The target is the bacterial large ribosomal subunit protein uL22.

Target sequence: MAARAIARFVRLGPRKVGRVLDLIRGKGILEAYQILKFTRRRATKAVENVLKSAVANTRTPGDEPNLYIAETYVGGGPVLKRMRPRAMGRAAIYKRKTCHIYIVVESRKVSARR

Starting nanobody, numbered sequentially rather than by an antibody scheme: EVQLVESGGGVVQPGGSLRLSCAASGFTGSILLEYWYRQAAGIERELIASINSYGRTRYVDSVKGRFTISRDNSENTMYLQMNSLRAEDTGLYYCAALVRPPSTGKIWEYWGQGTLVTVSS

All structures and binding outcomes here are computed predictions, and none comes from an experiment.

## Variant 1: lysine 106 to arginine

Predicted binding is preserved when lysine 106, in the binder's CDR3 loop, becomes arginine. The lysine only grazes target Ala56, and the arginine finds no lasting partner. The swap keeps the positive charge and has little contact to lose, which probably explains the tie. The starting sequence remains the working design.

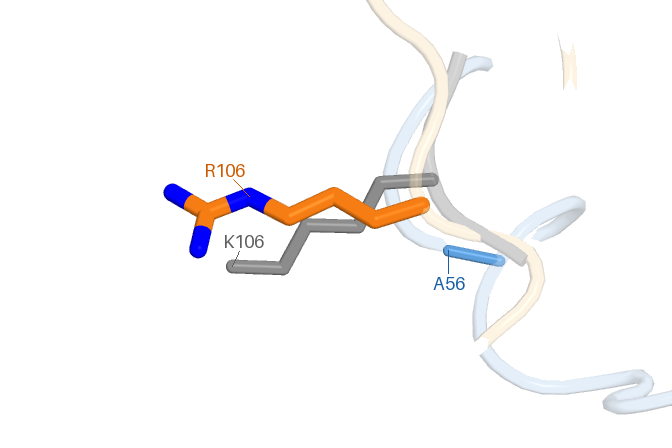
Lysine 106 to arginine beside target Ala56, with the old side chain gray, the new one orange and the target blue. Here and below, any dashes link polar atoms that lie close in one sampled model; some don't hold up in repeat predictions, and the text doesn't count them.

## Variant 2: tyrosine 59 to valine

According to the prediction, swapping tyrosine 59 to valine in CDR2 makes the binder no better or worse at holding the target. Both side chains merely brush target Phe38. Elsewhere, binder Leu98 settles against target Lys52 and binder Pro102 against target Pro61, without evident benefit. Tyr59 stays.

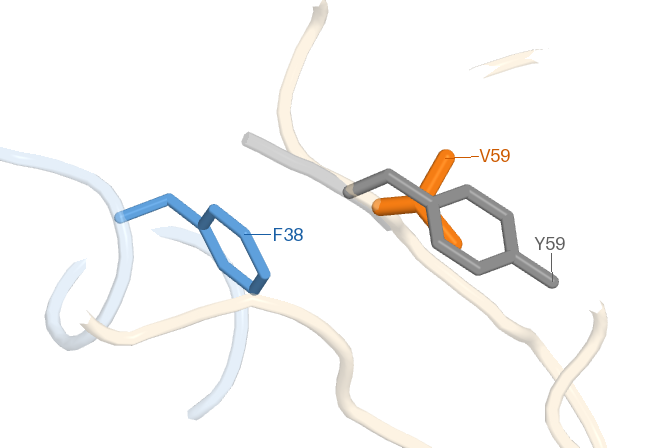
Tyrosine 59 to valine, near target Phe38.

## Variant 3: glutamate 109 to glutamine

When introduced into CDR3, glutamate 109 to glutamine severely impairs predicted binding. Glu109 forms a salt bridge with target Lys37, whereas the variant cannot be placed on the target with confidence. Glutamine is nearly the same size but neutral, so the negative charge is probably what matters. The working design keeps Glu109.

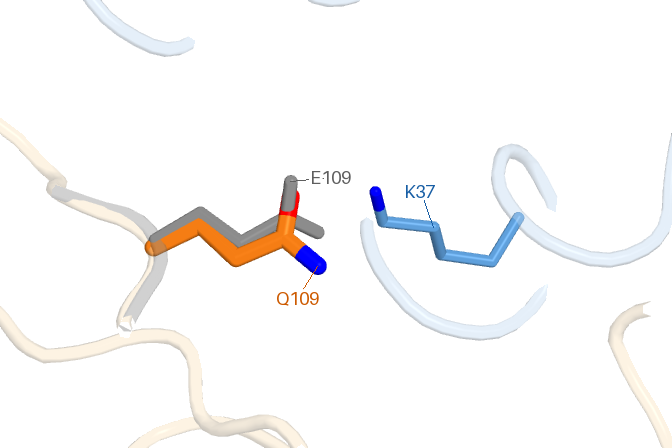
Glutamate 109 to glutamine near target Lys37, with the variant laid onto the earlier design's pose.

## Variant 4: leucine 32 to valine

Modelled binding holds steady under leucine 32 to valine, in CDR1. Leucine rests against target Leu30, Tyr33 and Glu64, and the shorter valine reaches only the first two. Those hydrophobic contacts appear to be enough, but the swap brings no advantage and is dropped.

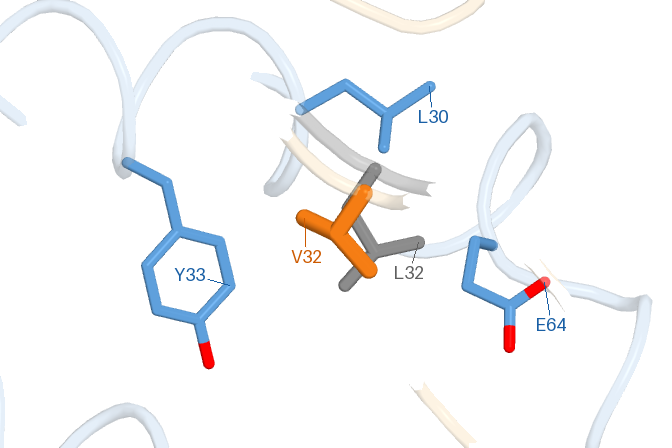
Leucine 32 to valine, with target Leu30, Tyr33 and Glu64.

## Variant 5: arginine 56 to phenylalanine

Swapping arginine 56 to phenylalanine in CDR2 is predicted to leave the binder's hold about the same. The salt bridge to target Glu31 disappears, while the hydrogen bond from the binder's backbone to target Gln34 survives. Salt bridges evidently differ in value, since this one seems dispensable. Arg56 nevertheless stays.

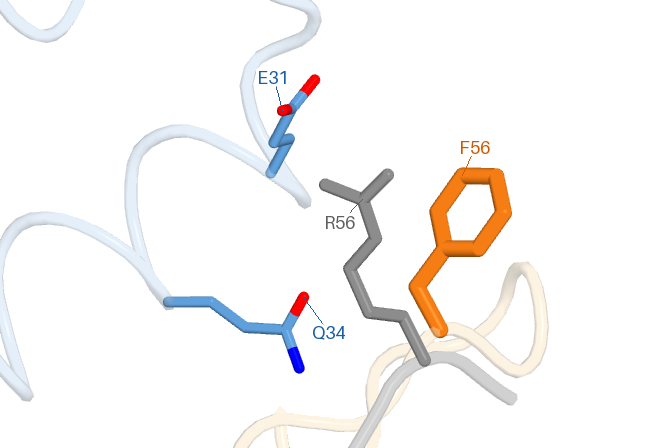
Arginine 56 to phenylalanine, with target Glu31 and Gln34.

## Variant 6: arginine 58 to leucine

Placed in CDR2, arginine 58 to leucine has no clear effect on computed binding. Either residue lies against target Gln34 and Phe38, suggesting that arginine serves here as a packing surface that leucine can also supply. Binder Arg56 gains a hydrogen bond to target Gln34, but the swap is not kept.

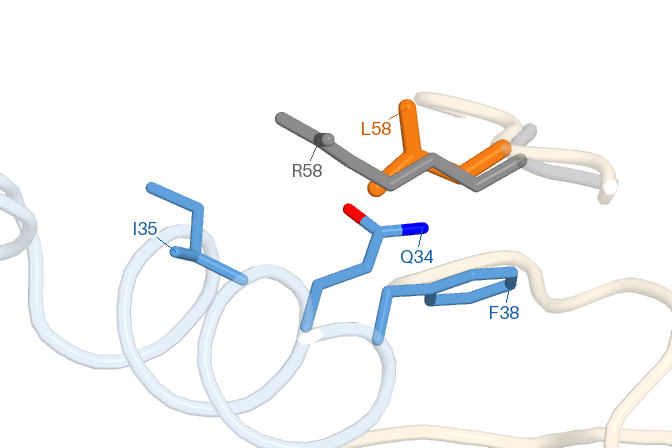
Arginine 58 to leucine, with target Gln34, Ile35 and Phe38.

## Variant 7: serine 50 to tyrosine

Predicted binding is greatly impaired under serine 50 to tyrosine, in CDR2. The serine hydrogen-bonds to target Gln34 and fits against target Phe38. With tyrosine, no reliable bound arrangement emerges. It also carries a hydroxyl, but at the end of a large ring that probably has no room here. Ser50 is retained.

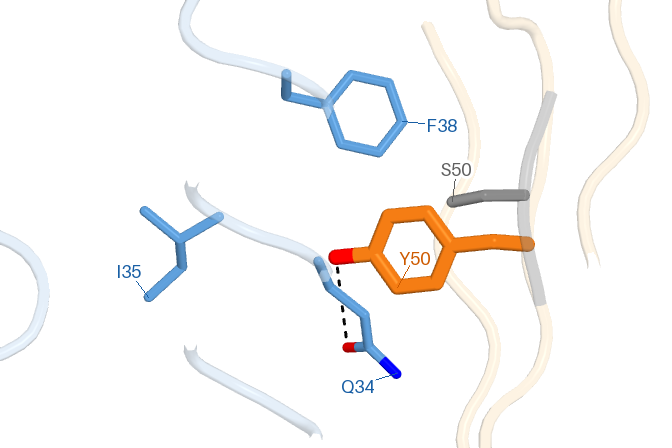
Serine 50 to tyrosine, with target Gln34, Ile35 and Phe38.

## Variant 8: arginine 58 to lysine

By the prediction, arginine 58 to lysine makes the binder neither better nor worse at holding the target. Contact with target Gln34 and Phe38 persists. Arginine, leucine and lysine all offer a stretch of hydrocarbon, which seems more relevant here than charge. The working design is unchanged.

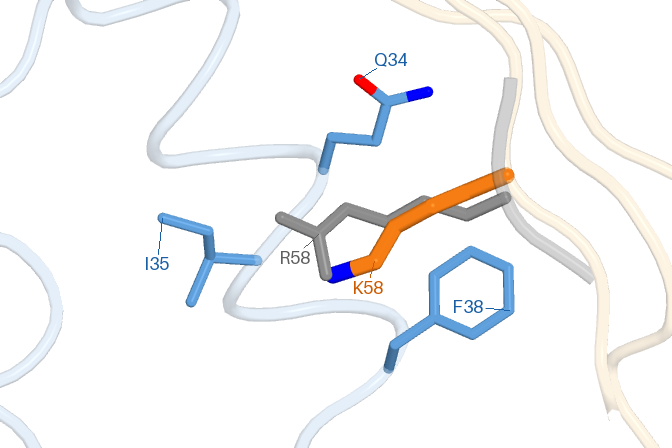
Arginine 58 to lysine, with target Gln34, Ile35 and Phe38.

## Variant 9: proline 102 to arginine

Introduced into CDR3, proline 102 to arginine improves predicted binding. Proline only skims target Pro61 and arginine makes no consistent contact, so the contacts do not explain the gain. Releasing proline's constraint on the backbone may let the loop settle more favorably. Arg102 enters the working design.

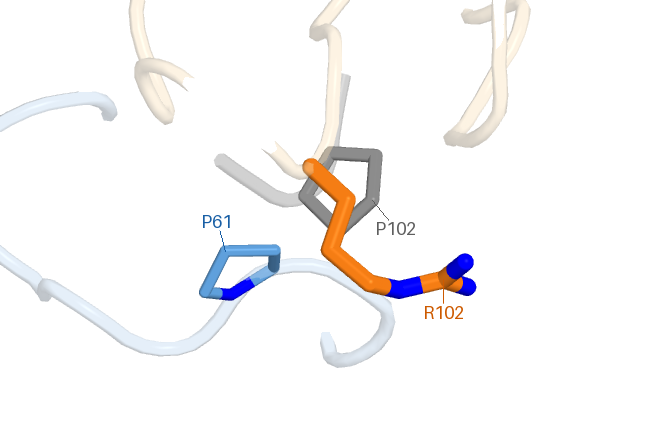
Proline 102 to arginine, near target Pro61.

## Variant 10: tyrosine 54 to threonine

Computed binding is improved under tyrosine 54 to threonine, in CDR2. Tyrosine leans on target Leu30 and Pro65 and hydrogen-bonds to the backbone of Pro65, while threonine scarcely reaches Leu30. Lost contacts alone cannot explain a gain, though the bulky ring may have hindered the fit of its neighbors. Thr54 is carried forward with Arg102.

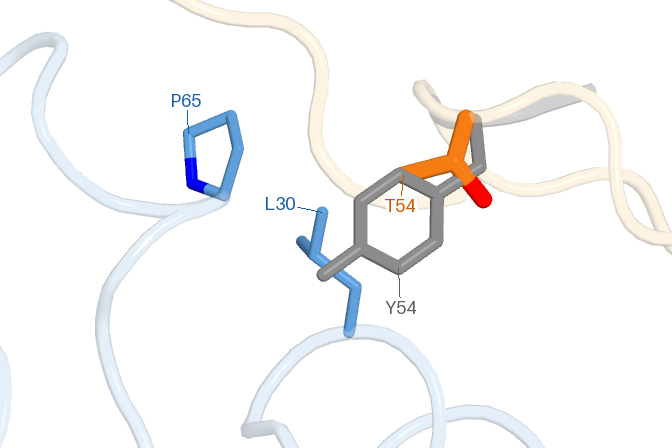
Tyrosine 54 to threonine, with target Leu30 and Pro65.

## Variant 11: tyrosine 35 to phenylalanine

With tyrosine 35 swapped to phenylalanine in CDR1, the binder is expected to hold the target about as well as the working design does. Removing the hydroxyl removes a hydrogen bond to target Lys37. The ring still lies against that lysine, now joined by binder Leu98, and this packing may suffice. Tyr35 stays.

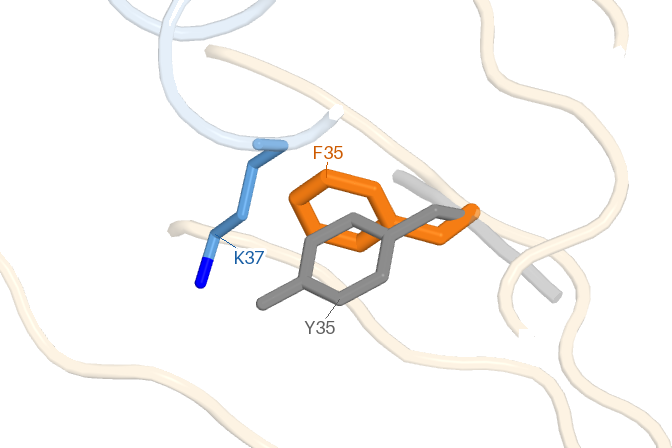
Tyrosine 35 to phenylalanine, beside target Lys37.

## Variant 12: leucine 98 to glutamine

In CDR3, leucine 98 to glutamine has little effect on modelled binding. Leucine sits against target Tyr33, while the polar glutamine makes only glancing contact with target Tyr33, Lys37, Glu48 and Lys52. Hydrogen bonds from binder Ser30 to target Glu64 and from binder Tyr35 to target Lys37 also vanish. None of the lost contacts seems essential, but the swap is not adopted.

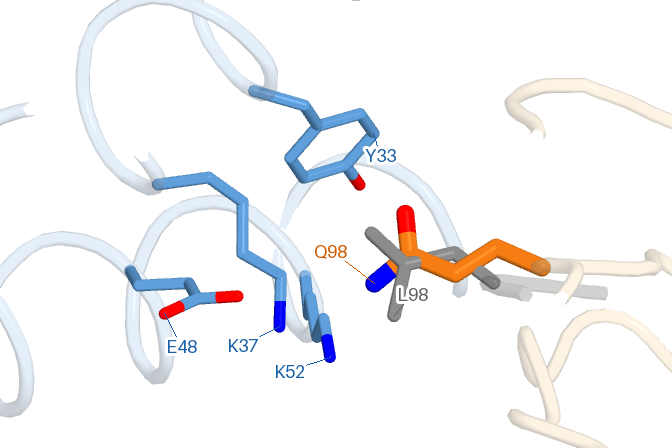
Leucine 98 to glutamine, with target Tyr33, Lys37, Glu48 and Lys52.

## Variant 13: isoleucine 107 to valine

Predicted binding is maintained under isoleucine 107 to valine, in CDR3. Isoleucine spans target Tyr33, Lys52 and Val55. Valine, one carbon smaller, gives up Tyr33, but binder Leu32 picks up contact with that ring and may compensate. The working design keeps Ile107.

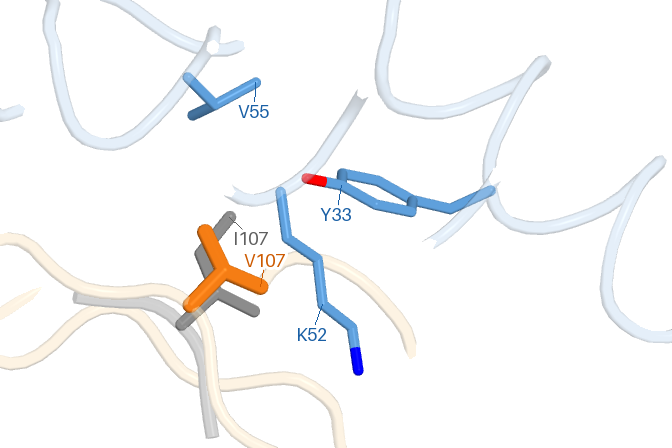
Isoleucine 107 to valine, with target Tyr33, Lys52 and Val55.

## Variant 14: proline 101 to aspartate

According to the prediction, proline 101 to aspartate in CDR3 makes the binder better at holding the target. Neither residue engages the target steadily, and neighboring binder Arg100 loses its packing against target Pro61, so the contacts leave the gain unexplained. A change in loop shape or charge is one possibility. Asp101 joins Thr54 and Arg102 in the working design.

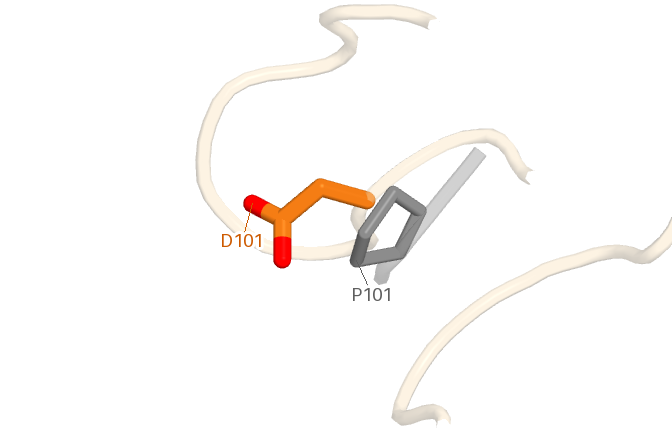
Proline 101 to aspartate, with no target residue close enough to be drawn.

## Variant 15: arginine 56 to serine

When introduced into this binder, arginine 56 to serine has no appreciable effect on predicted binding. This CDR2 position loses both its packing and its salt bridge with target Glu31, yet its backbone still hydrogen-bonds to target Gln34. That bond needs no particular side chain, which may be why serine and phenylalanine are both tolerated. Arg56 remains.

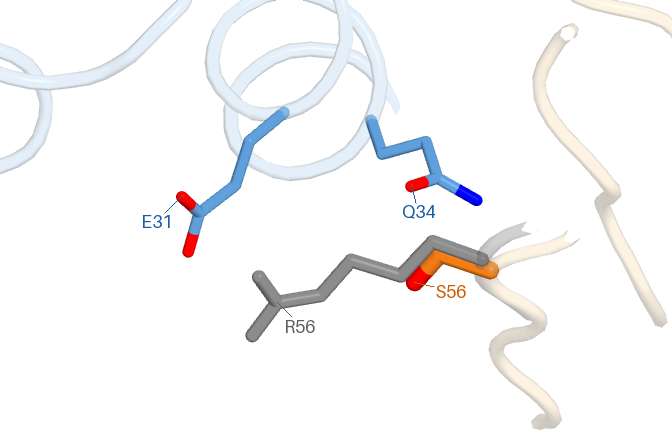
Arginine 56 to serine, with target Glu31 and Gln34.

## Variant 16: tyrosine 59 to tryptophan

Computed binding is preserved under tyrosine 59 to tryptophan, in CDR2. Like tyrosine and valine, the larger ring has only marginal contact with target Phe38, so the position appears too peripheral for size to matter. The swap is set aside.

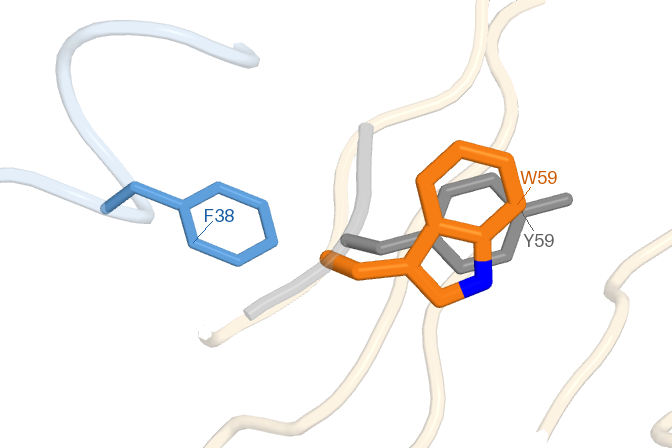
Tyrosine 59 to tryptophan, near target Phe38.

## The resulting design and what the target wants

The best design combines tyrosine 54 to threonine, proline 101 to aspartate and proline 102 to arginine. Its predicted binding is far better than that of the start, and its interface is modelled with moderate confidence.

Final sequence: EVQLVESGGGVVQPGGSLRLSCAASGFTGSILLEYWYRQAAGIERELIASINSTGRTRYVDSVKGRFTISRDNSENTMYLQMNSLRAEDTGLYYCAALVRDRSTGKIWEYWGQGTLVTVSS

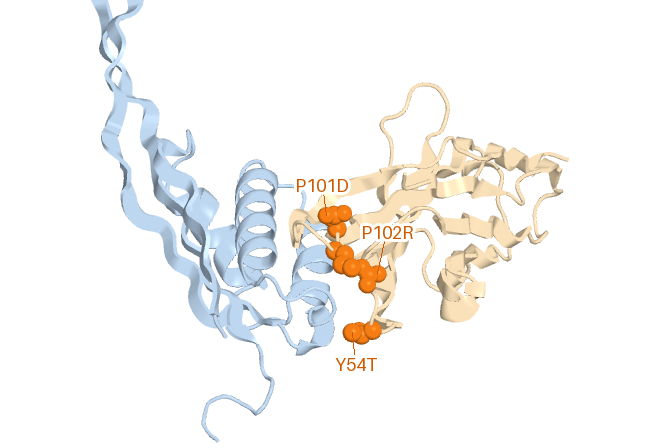
The whole final complex, with the target pale blue, the binder pale orange and the side chains that differ from the start as orange spheres.

The predictions favor a binder that covers the target's helical surface around Tyr33, Gln34, Lys37 and Phe38. The clearest preferences are a negative side chain at binder position 109, facing Lys37, and a small one able to hydrogen-bond at position 50, facing Gln34. Each rests on a single swap, but neutralizing the first or adding bulk at the second is best avoided.

Around these, binder positions 32, 35, 58 and 107 supply packing and accept replacements that keep a hydrocarbon surface, while 56, 59, 98 and 106 tolerate the swaps tried. Binder Leu47 lies against target Lys37 and Phe38, binder Asn52 hydrogen-bonds to target Gln34, and binder Arg100 links target Thr58, Glu64 and the backbones of Val55 and Thr60, although no variant tests their importance.

At the margins, the predictions favor the smaller threonine over tyrosine at binder position 54, and aspartate and arginine over the prolines at 101 and 102, even though none of these makes a firm contact with the target.